# Nanobody variants against a Myroides BIG2 domain-containing protein

The target is a BIG2 domain-containing protein from Myroides, or possibly one domain of it: MMKKVKVALVCAMVSMGLYSCNSDDNSSSGDGYEIVAKTSDNALINNIVVVEDGATETITELGKKEWSKSFSGKKVVAVSVTGGTVDAADKAGVLTLEVVKDGKVVKTSKADGSILVATISM

The starting binder is this nanobody, numbered sequentially rather than by an antibody scheme: QVQLVESGGGLVQAGGSLRLSCAASGSISDIATYGWYRQAPGKQRELVAAIINDLITIYADSVKGRFTISRGNAKNTVYLQMNSLSVEDTAVYYCAAIRIHDDGTDLDAGGWDYWGQGTQVTVSS

The two are predicted to dock like this:
Amino acid sequence: MMKKVKVALVCAMVSMGLYSCNSDDNSSSGDGYEIVAKTSDNALINNIVVVEDGATETITELGKKEWSKSFSGKKVVAVSVTGGTVDAADKAGVLTLEVVKDGKVVKTSKADGSILVATISM
Amino acid sequence: QVQLVESGGGLVQAGGSLRLSCAASGSISDIATYGWYRQAPGKQRELVAAIINDLITIYADSVKGRFTISRGNAKNTVYLQMNSLSVEDTAVYYCAAIRIHDDGTDLDAGGWDYWGQGTQVTVSS
């Protein structure tokens, strides 16, 4: 079962103090984080599978060099990303997944080659 | 531990079909990626097909449109349906698996956690 949009509610919630959260792609404070996938210029992301507490979301044939998604930090998350070099004979592609929390990279998963799979979890 | 056991190999005439099976047993609940590799005489082992999280399939260019990777209903079996076989498909075929970990792999390079013993496929002309 796929997760709903991460955003709508979270940003302006509770808190008594001054609270501002109106960026489309910014991380929230606290437990939240973002997972960012990127490739080298000679490669593309093909597929993404996101698993959150057993619920699966899949994107196929993405065809981009970058993808990201924000997560609340309340669930167990695994993300698997596939990609590859545009030219199959090119073995110098790079695929990187990063977990970004509070503006810092706290985990990295990296694959180098031609037919690339990278997985990262929180 | 994980064990992978291939079956279904054999001799087949060119233009024919075979279906390979890979039975997985042991601690397999956290295996997300299964694949088929082959090694022809005098050649390096090469990726044939992979299935990721039971959803995403990847094929080598040489087998696209002819081979299909799939999972069994019980998720302890991986299949490779091979159609329109030619002598160039003659090889030992290996099942392989990767656990979900925080790392990356080049599937073309064959950095997999578990491997089967292989099953011979011979295509006669």

All structures and outcomes described here come from computational predictions, and none has been measured.

1. The first candidate carries D106H. In the starting design, Asp106 of the binder's CDR3 loop rests against the target's Gly113 and Leu116 and hydrogen bonds to the backbone of Ser114 and Ile115. Imagine a binder that differs only by a histidine here. How would its predicted affinity compare? Result: Predicted affinity is roughly unchanged, so the starting design remains the running best. His106 only grazes the target's Asp112, Gly113 and Ile115. Nearby, the binder's Asp108 loses its salt bridge to target Lys91 but gains a hydrogen bond to the Ser114 backbone. The aspartate's hydrogen bonds may be worth little, or removing its charge may offset the cost of a bulkier side chain.

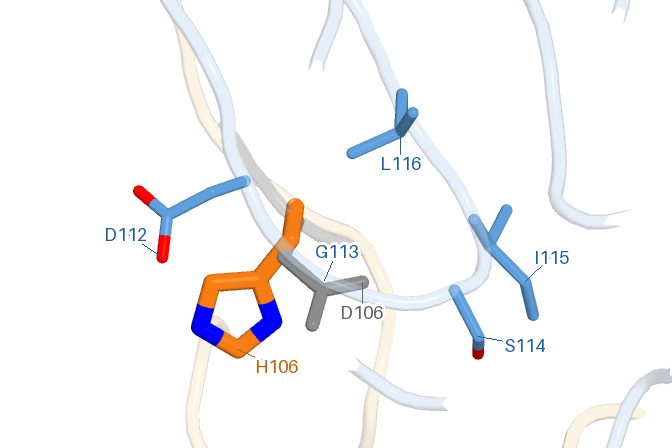
D106H, with the old side chain in gray, the new one in orange and target residues Asp112 to Leu116 in blue. Each close-up shows one of several predicted models, with close polar atoms joined by dashes; the text goes by what most predictions agree on, which may be fewer bonds.

2. The binder's Thr105, also in CDR3, pairs with the target's Val117 through a hydrogen bond between their backbones. Is the T105Y variant predicted to enhance binding? Result: Yes, it enhances predicted binding and becomes the running best. Tyr105 keeps the backbone bond and now also lies against Val117. In CDR2, the binder's Ile52 and Ile56 gain contact with target Val117 and Thr82 respectively, while its Asn53 leaves target Val49. The likely benefit is that the aromatic ring covers a hydrophobic side chain on the target's strand, which the shorter threonine could not do.

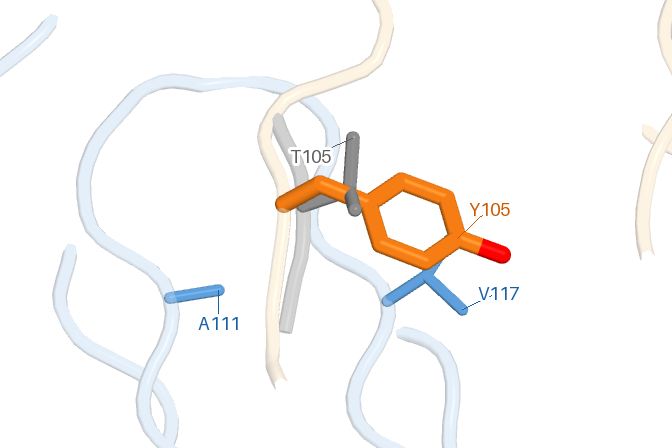
T105Y, shown with the target's Ala111 and Val117.

3. In the running best, CDR3 residue Asp103 uses its backbone to hydrogen bond with the target's Ser109. D103S shortens the side chain and removes its charge. How would you rate it: helps, hurts or neutral? Result: Neutral in the prediction, and Asp103 stays. Ser103 only brushes the target's Ser109 and Lys110, while the binder's Gly104 gains a backbone pairing with Lys110. The gain may balance the loss, and the negative charge at this position appears dispensable.

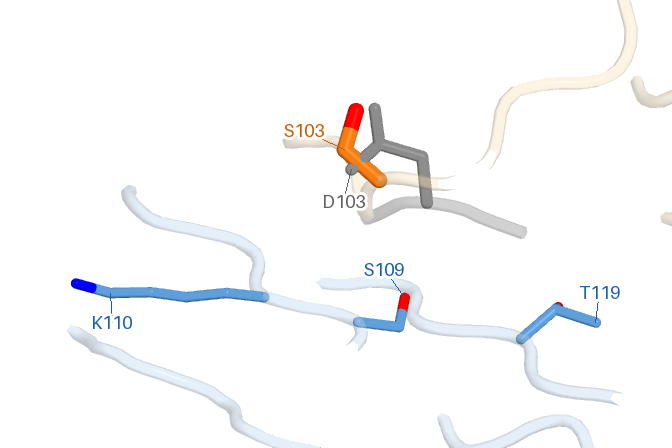
D103S, shown with the target's Ser109, Lys110 and Thr119.

4. The next CDR3 residue, Gly104, also hydrogen bonds through its backbone to the target's Ser109. If we introduce G104N, adding a small polar side chain, should we expect the binder to improve? Result: No, expect a steep decline, so the glycine is kept. The candidate cannot be placed on the target with confidence, which leaves no new contacts to interpret. Possibly the loop passes too close to the target to fit asparagine, or needs a backbone shape that glycine adopts most easily.

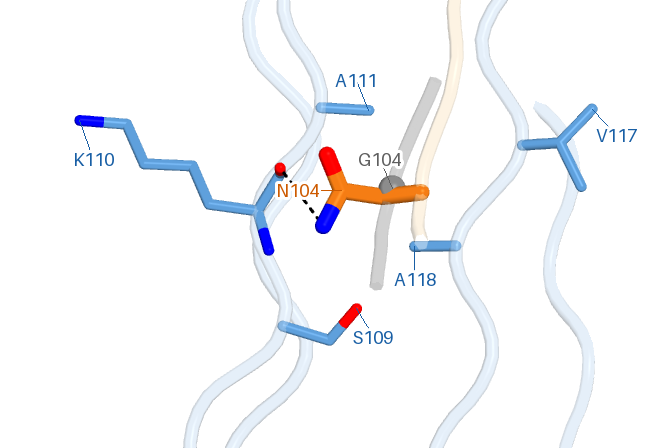
G104N, shown with target residues Ser109 to Ala111, Val117 and Ala118.

5. G104Y puts an aromatic ring at the same binder position, where glycine's backbone meets the target's Ser109. Imagine the running best with only this change. How would its affinity compare? Result: Predicted affinity is far lower, and the change is dropped. Again no reliable arrangement of the complex emerges. Since an amide and a ring fare alike, the trouble probably lies in giving up glycine's small size or flexibility, more than in the chemistry of the replacement.

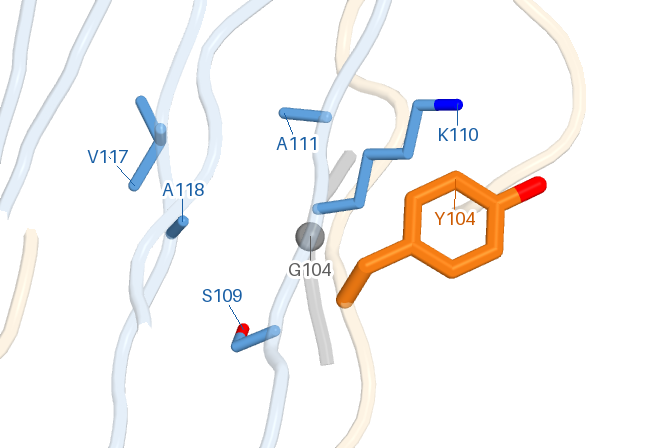
G104Y, shown with target residues Ser109 to Ala111, Val117 and Ala118.

6. In CDR2, the binder's Ile52 sits against the target's Val117. I52V keeps a branched hydrophobic side chain but trims it by one carbon. Does this variant enhance modelled binding? Result: Yes, it does, and the running best now carries I52V+T105Y. Val52 still touches Val117, but the binder settles in a different position. Its Ile56 reaches target Ser80 and its Gly104 pairs with the backbone of target Lys110, while its Asp102 gives up contacts with the target's Lys107, Ile120 and the Ser121 backbone. The smaller residue may let CDR2 and CDR3 seat better together, even at the price of the salt bridge to Lys107.

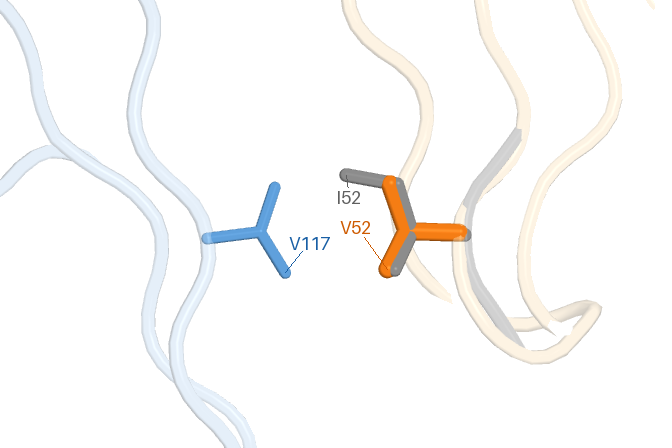
I52V beside the target's Val117, with the old binder laid onto the new pose.

7. The binder's Ile100, in CDR3, makes only glancing contact with the target's Lys4 and Ala8. I100W supplies a much larger aromatic surface. Does it help, hurt or leave things as they are? Result: It is predicted to be neutral and is not carried forward. Trp100 lies against the target's Thr119 and Ser121, and the binder shifts so that its Asp102 regains target Lys107 and Ile120 while its Ile56 loses target Ser80. These effects may cancel, a reminder that new contacts need not make a better design.

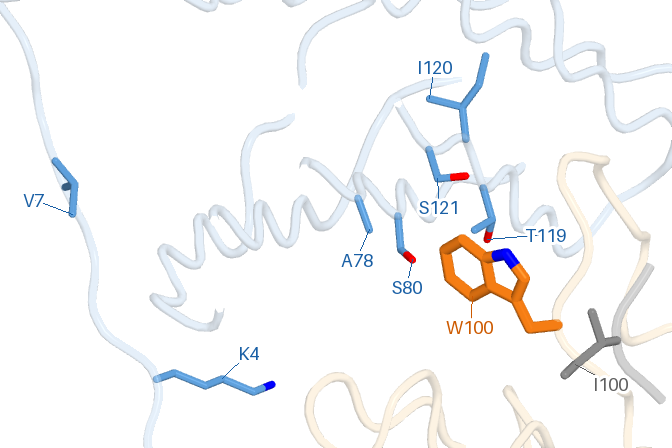
I100W, shown with target residues including Lys4, Ser80, Thr119, Ile120 and Ser121.

8. In the present running best, the binder's Asp103 only skims the target's Ser109 and Lys110. If we introduce D103Y, trading the acid for an aromatic ring, should we expect an improvement? Result: No, expect a decline, and Asp103 is retained. Tyr103 hydrogen bonds through its backbone to Ser109. The binder also moves, with its Asp102 forming the salt bridge to target Lys107 and its Ile56 parting from target Ser80. Serine was tolerated here, so the ring's bulk may be what unsettles the fit, although the contacts alone do not explain the decline.

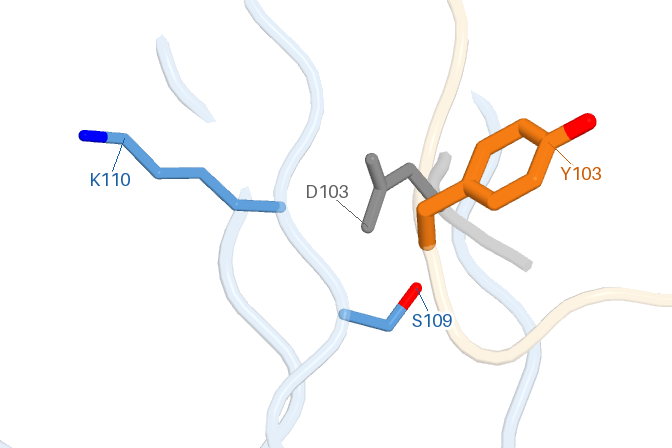
D103Y, shown with the target's Ser109 and Lys110.

9. The backbone of the binder's Gly104 now bonds with both the target's Ser109 and the backbone of Lys110. Imagine a candidate that differs from the running best only by G104Q, with its long, flexible polar side chain. How would its affinity compare? Result: Computed affinity is much lower, and Gly104 stays. As with asparagine and tyrosine, the prediction finds no convincing way to seat the binder. A flexible side chain seems to be no remedy, which supports the idea that this close approach between backbones depends on glycine.

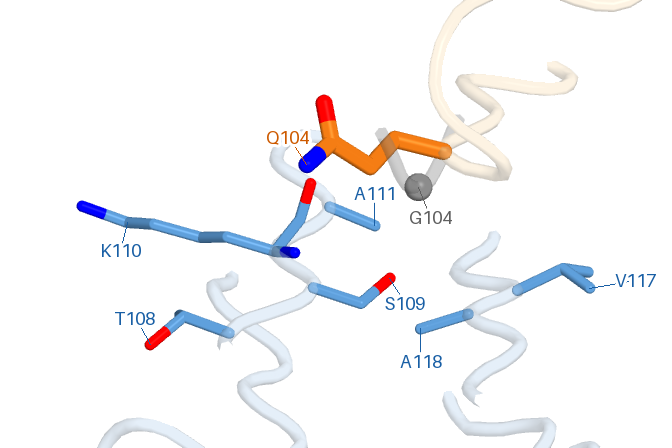
G104Q, shown with target residues Thr108 to Ala111, Val117 and Ala118.

10. The binder's Asp106 still contacts the target's Gly113 and Leu116 and hydrogen bonds to the backbone of Ser114 and Ile115. D106E keeps the charge and adds one carbon of length. Is this variant predicted to enhance binding? Result: No, it reduces predicted binding and is set aside. The binder shifts, and Glu106 loses the hydrogen bonds, keeping only faint contact with the target's Asp112, Gly113, Ile115 and Leu116. Unlike histidine, glutamate adds size while keeping a negative charge near Asp112, which may be why it fares worse.

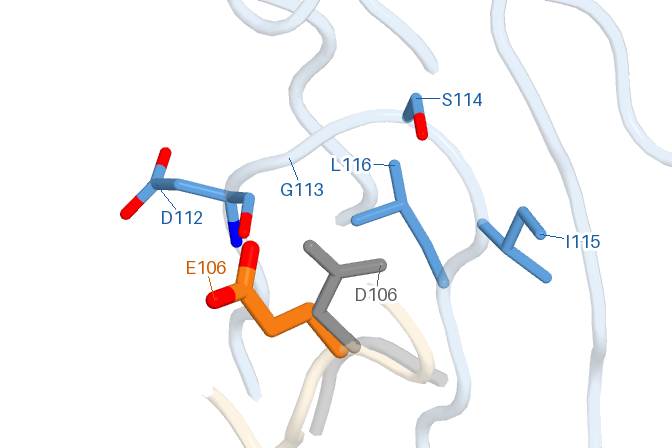
D106E, shown with target residues Asp112 to Leu116.

11. Asp54, in the binder's CDR2, has no consistent contact with the target. D54I replaces it with a branched hydrophobic residue. Would you rate this as helpful, harmful or neutral? Result: Harmful in the prediction, so Asp54 remains. Ile54 finds no steady partner either, yet the binder's position changes. Direct contacts do not explain the outcome. Aspartate often suits tight turns, so it may help to shape CDR2.

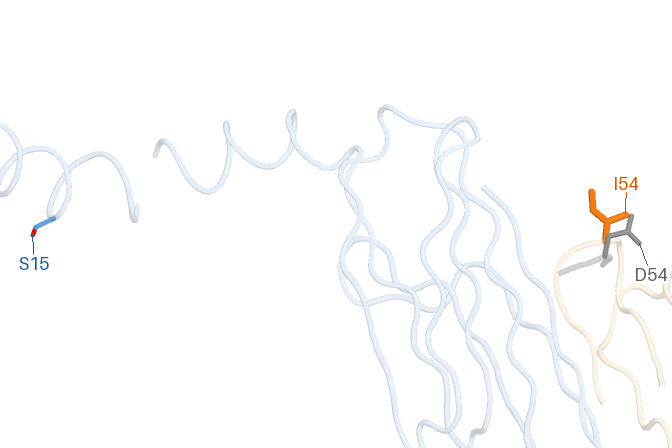
D54I, shown with the target's Ser15.

12. D106T returns to the binder's Asp106, which lies against target Gly113 and Leu116 and bonds to the backbone of Ser114 and Ile115. If we introduce a threonine here, should we expect the binder to improve? Result: Yes, a large improvement is expected, and the running best becomes I52V+T105Y+D106T. Thr106 hydrogen bonds to the Ile115 backbone. The binder's Asp108 now nestles against Ser114 and bonds to the backbone of Ser114 and Ile115. A compact, uncharged residue at 106 plausibly keeps a polar link while letting Asp108 approach without a competing negative charge.

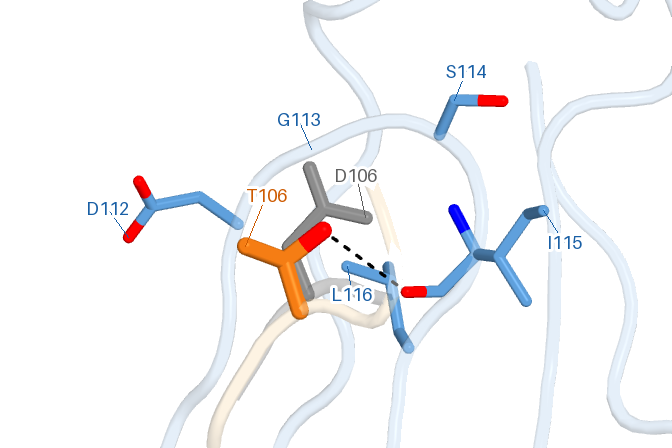
D106T, shown with target residues Asp112 to Leu116.

13. D108S replaces that CDR3 aspartate, which touches the target's Ser114 and bonds to the backbone there and at Ile115, with a short hydroxyl side chain. Imagine the running best with this change alone. How would its affinity compare? Result: Modelled affinity is far lower, and Asp108 is kept. Ser108 hydrogen bonds to Ser114, but the bonds to the target's backbone are gone. A carboxylate is well suited to accepting hydrogen bonds from neighboring backbone amides, and serine probably lacks the reach and charge to stand in for it.

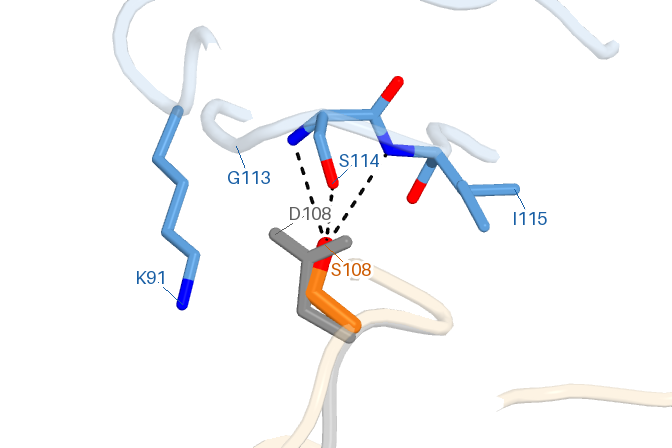
D108S, shown with the target's Lys91, Gly113, Ser114 and Ile115.

14. The binder's Thr106 hydrogen bonds to the backbone of the target's Ile115. T106W keeps the position uncharged and gives it a broad indole ring. Does this variant enhance predicted binding? Result: No, it sharply reduces predicted binding, and Thr106 stays. The binder's placement is too uncertain for its contacts to be read. Tryptophan is the largest residue tried here and probably exceeds the room available beside the target's strand.

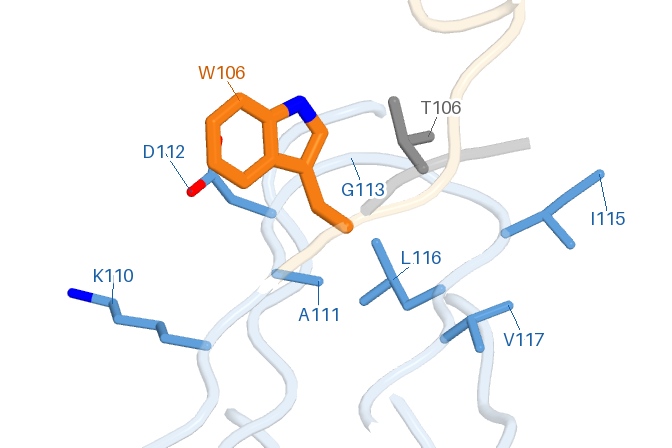
T106W laid onto the earlier design's pose, with target residues including Asp112, Gly113, Ile115 and Leu116.

15. D108M swaps the binder's Asp108, with its hydrogen bonds to the target backbone at Ser114 and Ile115, for a longer, nonpolar side chain. Does it help, hurt or make no difference? Result: It is predicted to hurt greatly, and the running best is unchanged. Met108 leans on the target's Lys91, Gly113 and Ser114 but makes none of those hydrogen bonds. Together with the serine candidate, this suggests that the site rewards the carboxylate's bonds to the backbone, and that surface contact is a poor substitute.

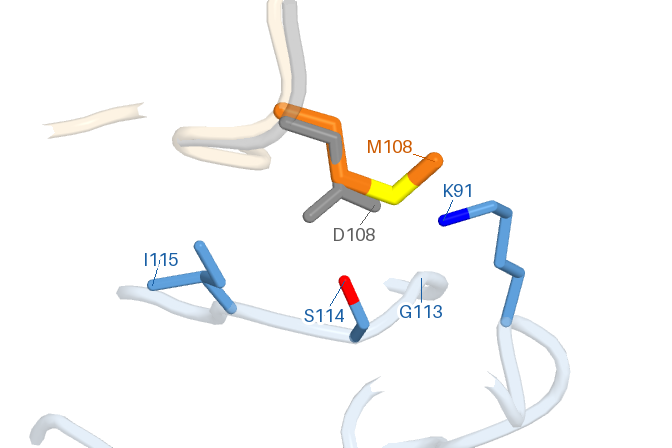
D108M, shown with the target's Lys91, Gly113, Ser114 and Ile115.

The best design overall carries I52V+T105Y+D106T, ranks far above the start and has a confidently predicted interface: QVQLVESGGGLVQAGGSLRLSCAASGSISDIATYGWYRQAPGKQRELVAAIVNDLITIYADSVKGRFTISRGNAKNTVYLQMNSLSVEDTAVYYCAAIRIHDDGYTLDAGGWDYWGQGTQVTVSS

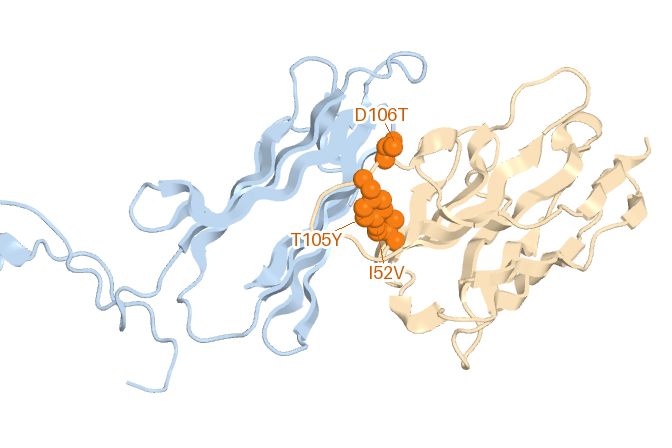
The whole final complex, with the target in pale blue, the binder in pale orange and the side chains of I52V+T105Y+D106T as orange spheres.

Against this target, the predictions favor a CDR3 that follows the target's backbone closely between Ser109 and Val117. They favor glycine at binder position 104, bonding with target Ser109 and Lys110, and tyrosine at 105, pairing with and covering Val117. Position 106 does best with a compact, uncharged polar residue, threonine among those tried, and 108 with an aspartate that engages the backbone of target Ser114 and Ile115. Between them, the binder's Leu107 pairs with the Ile115 backbone and rests on Ile115 and Val117, though no candidate tests it.

Around this core, the predictions prefer valine to isoleucine at binder position 52, against target Val117. Other modelled contacts, also untested, are mostly made by hydrophobic side chains: the binder's framework Leu47 meets Ile115, and its Leu55, Ile56 and Ile58 together cover the target's Asn47, Val49, Ser80 and Thr82. The binder's Asn53 adds hydrogen bonds to target Ser80 and Thr119.

Serine at binder position 103 and tryptophan at 100 are tolerated without predicted gain. The predictions argue against glutamate at 106, tyrosine at 103 and isoleucine at 54, and most strongly against tryptophan at 106 or replacing Gly104 or Asp108.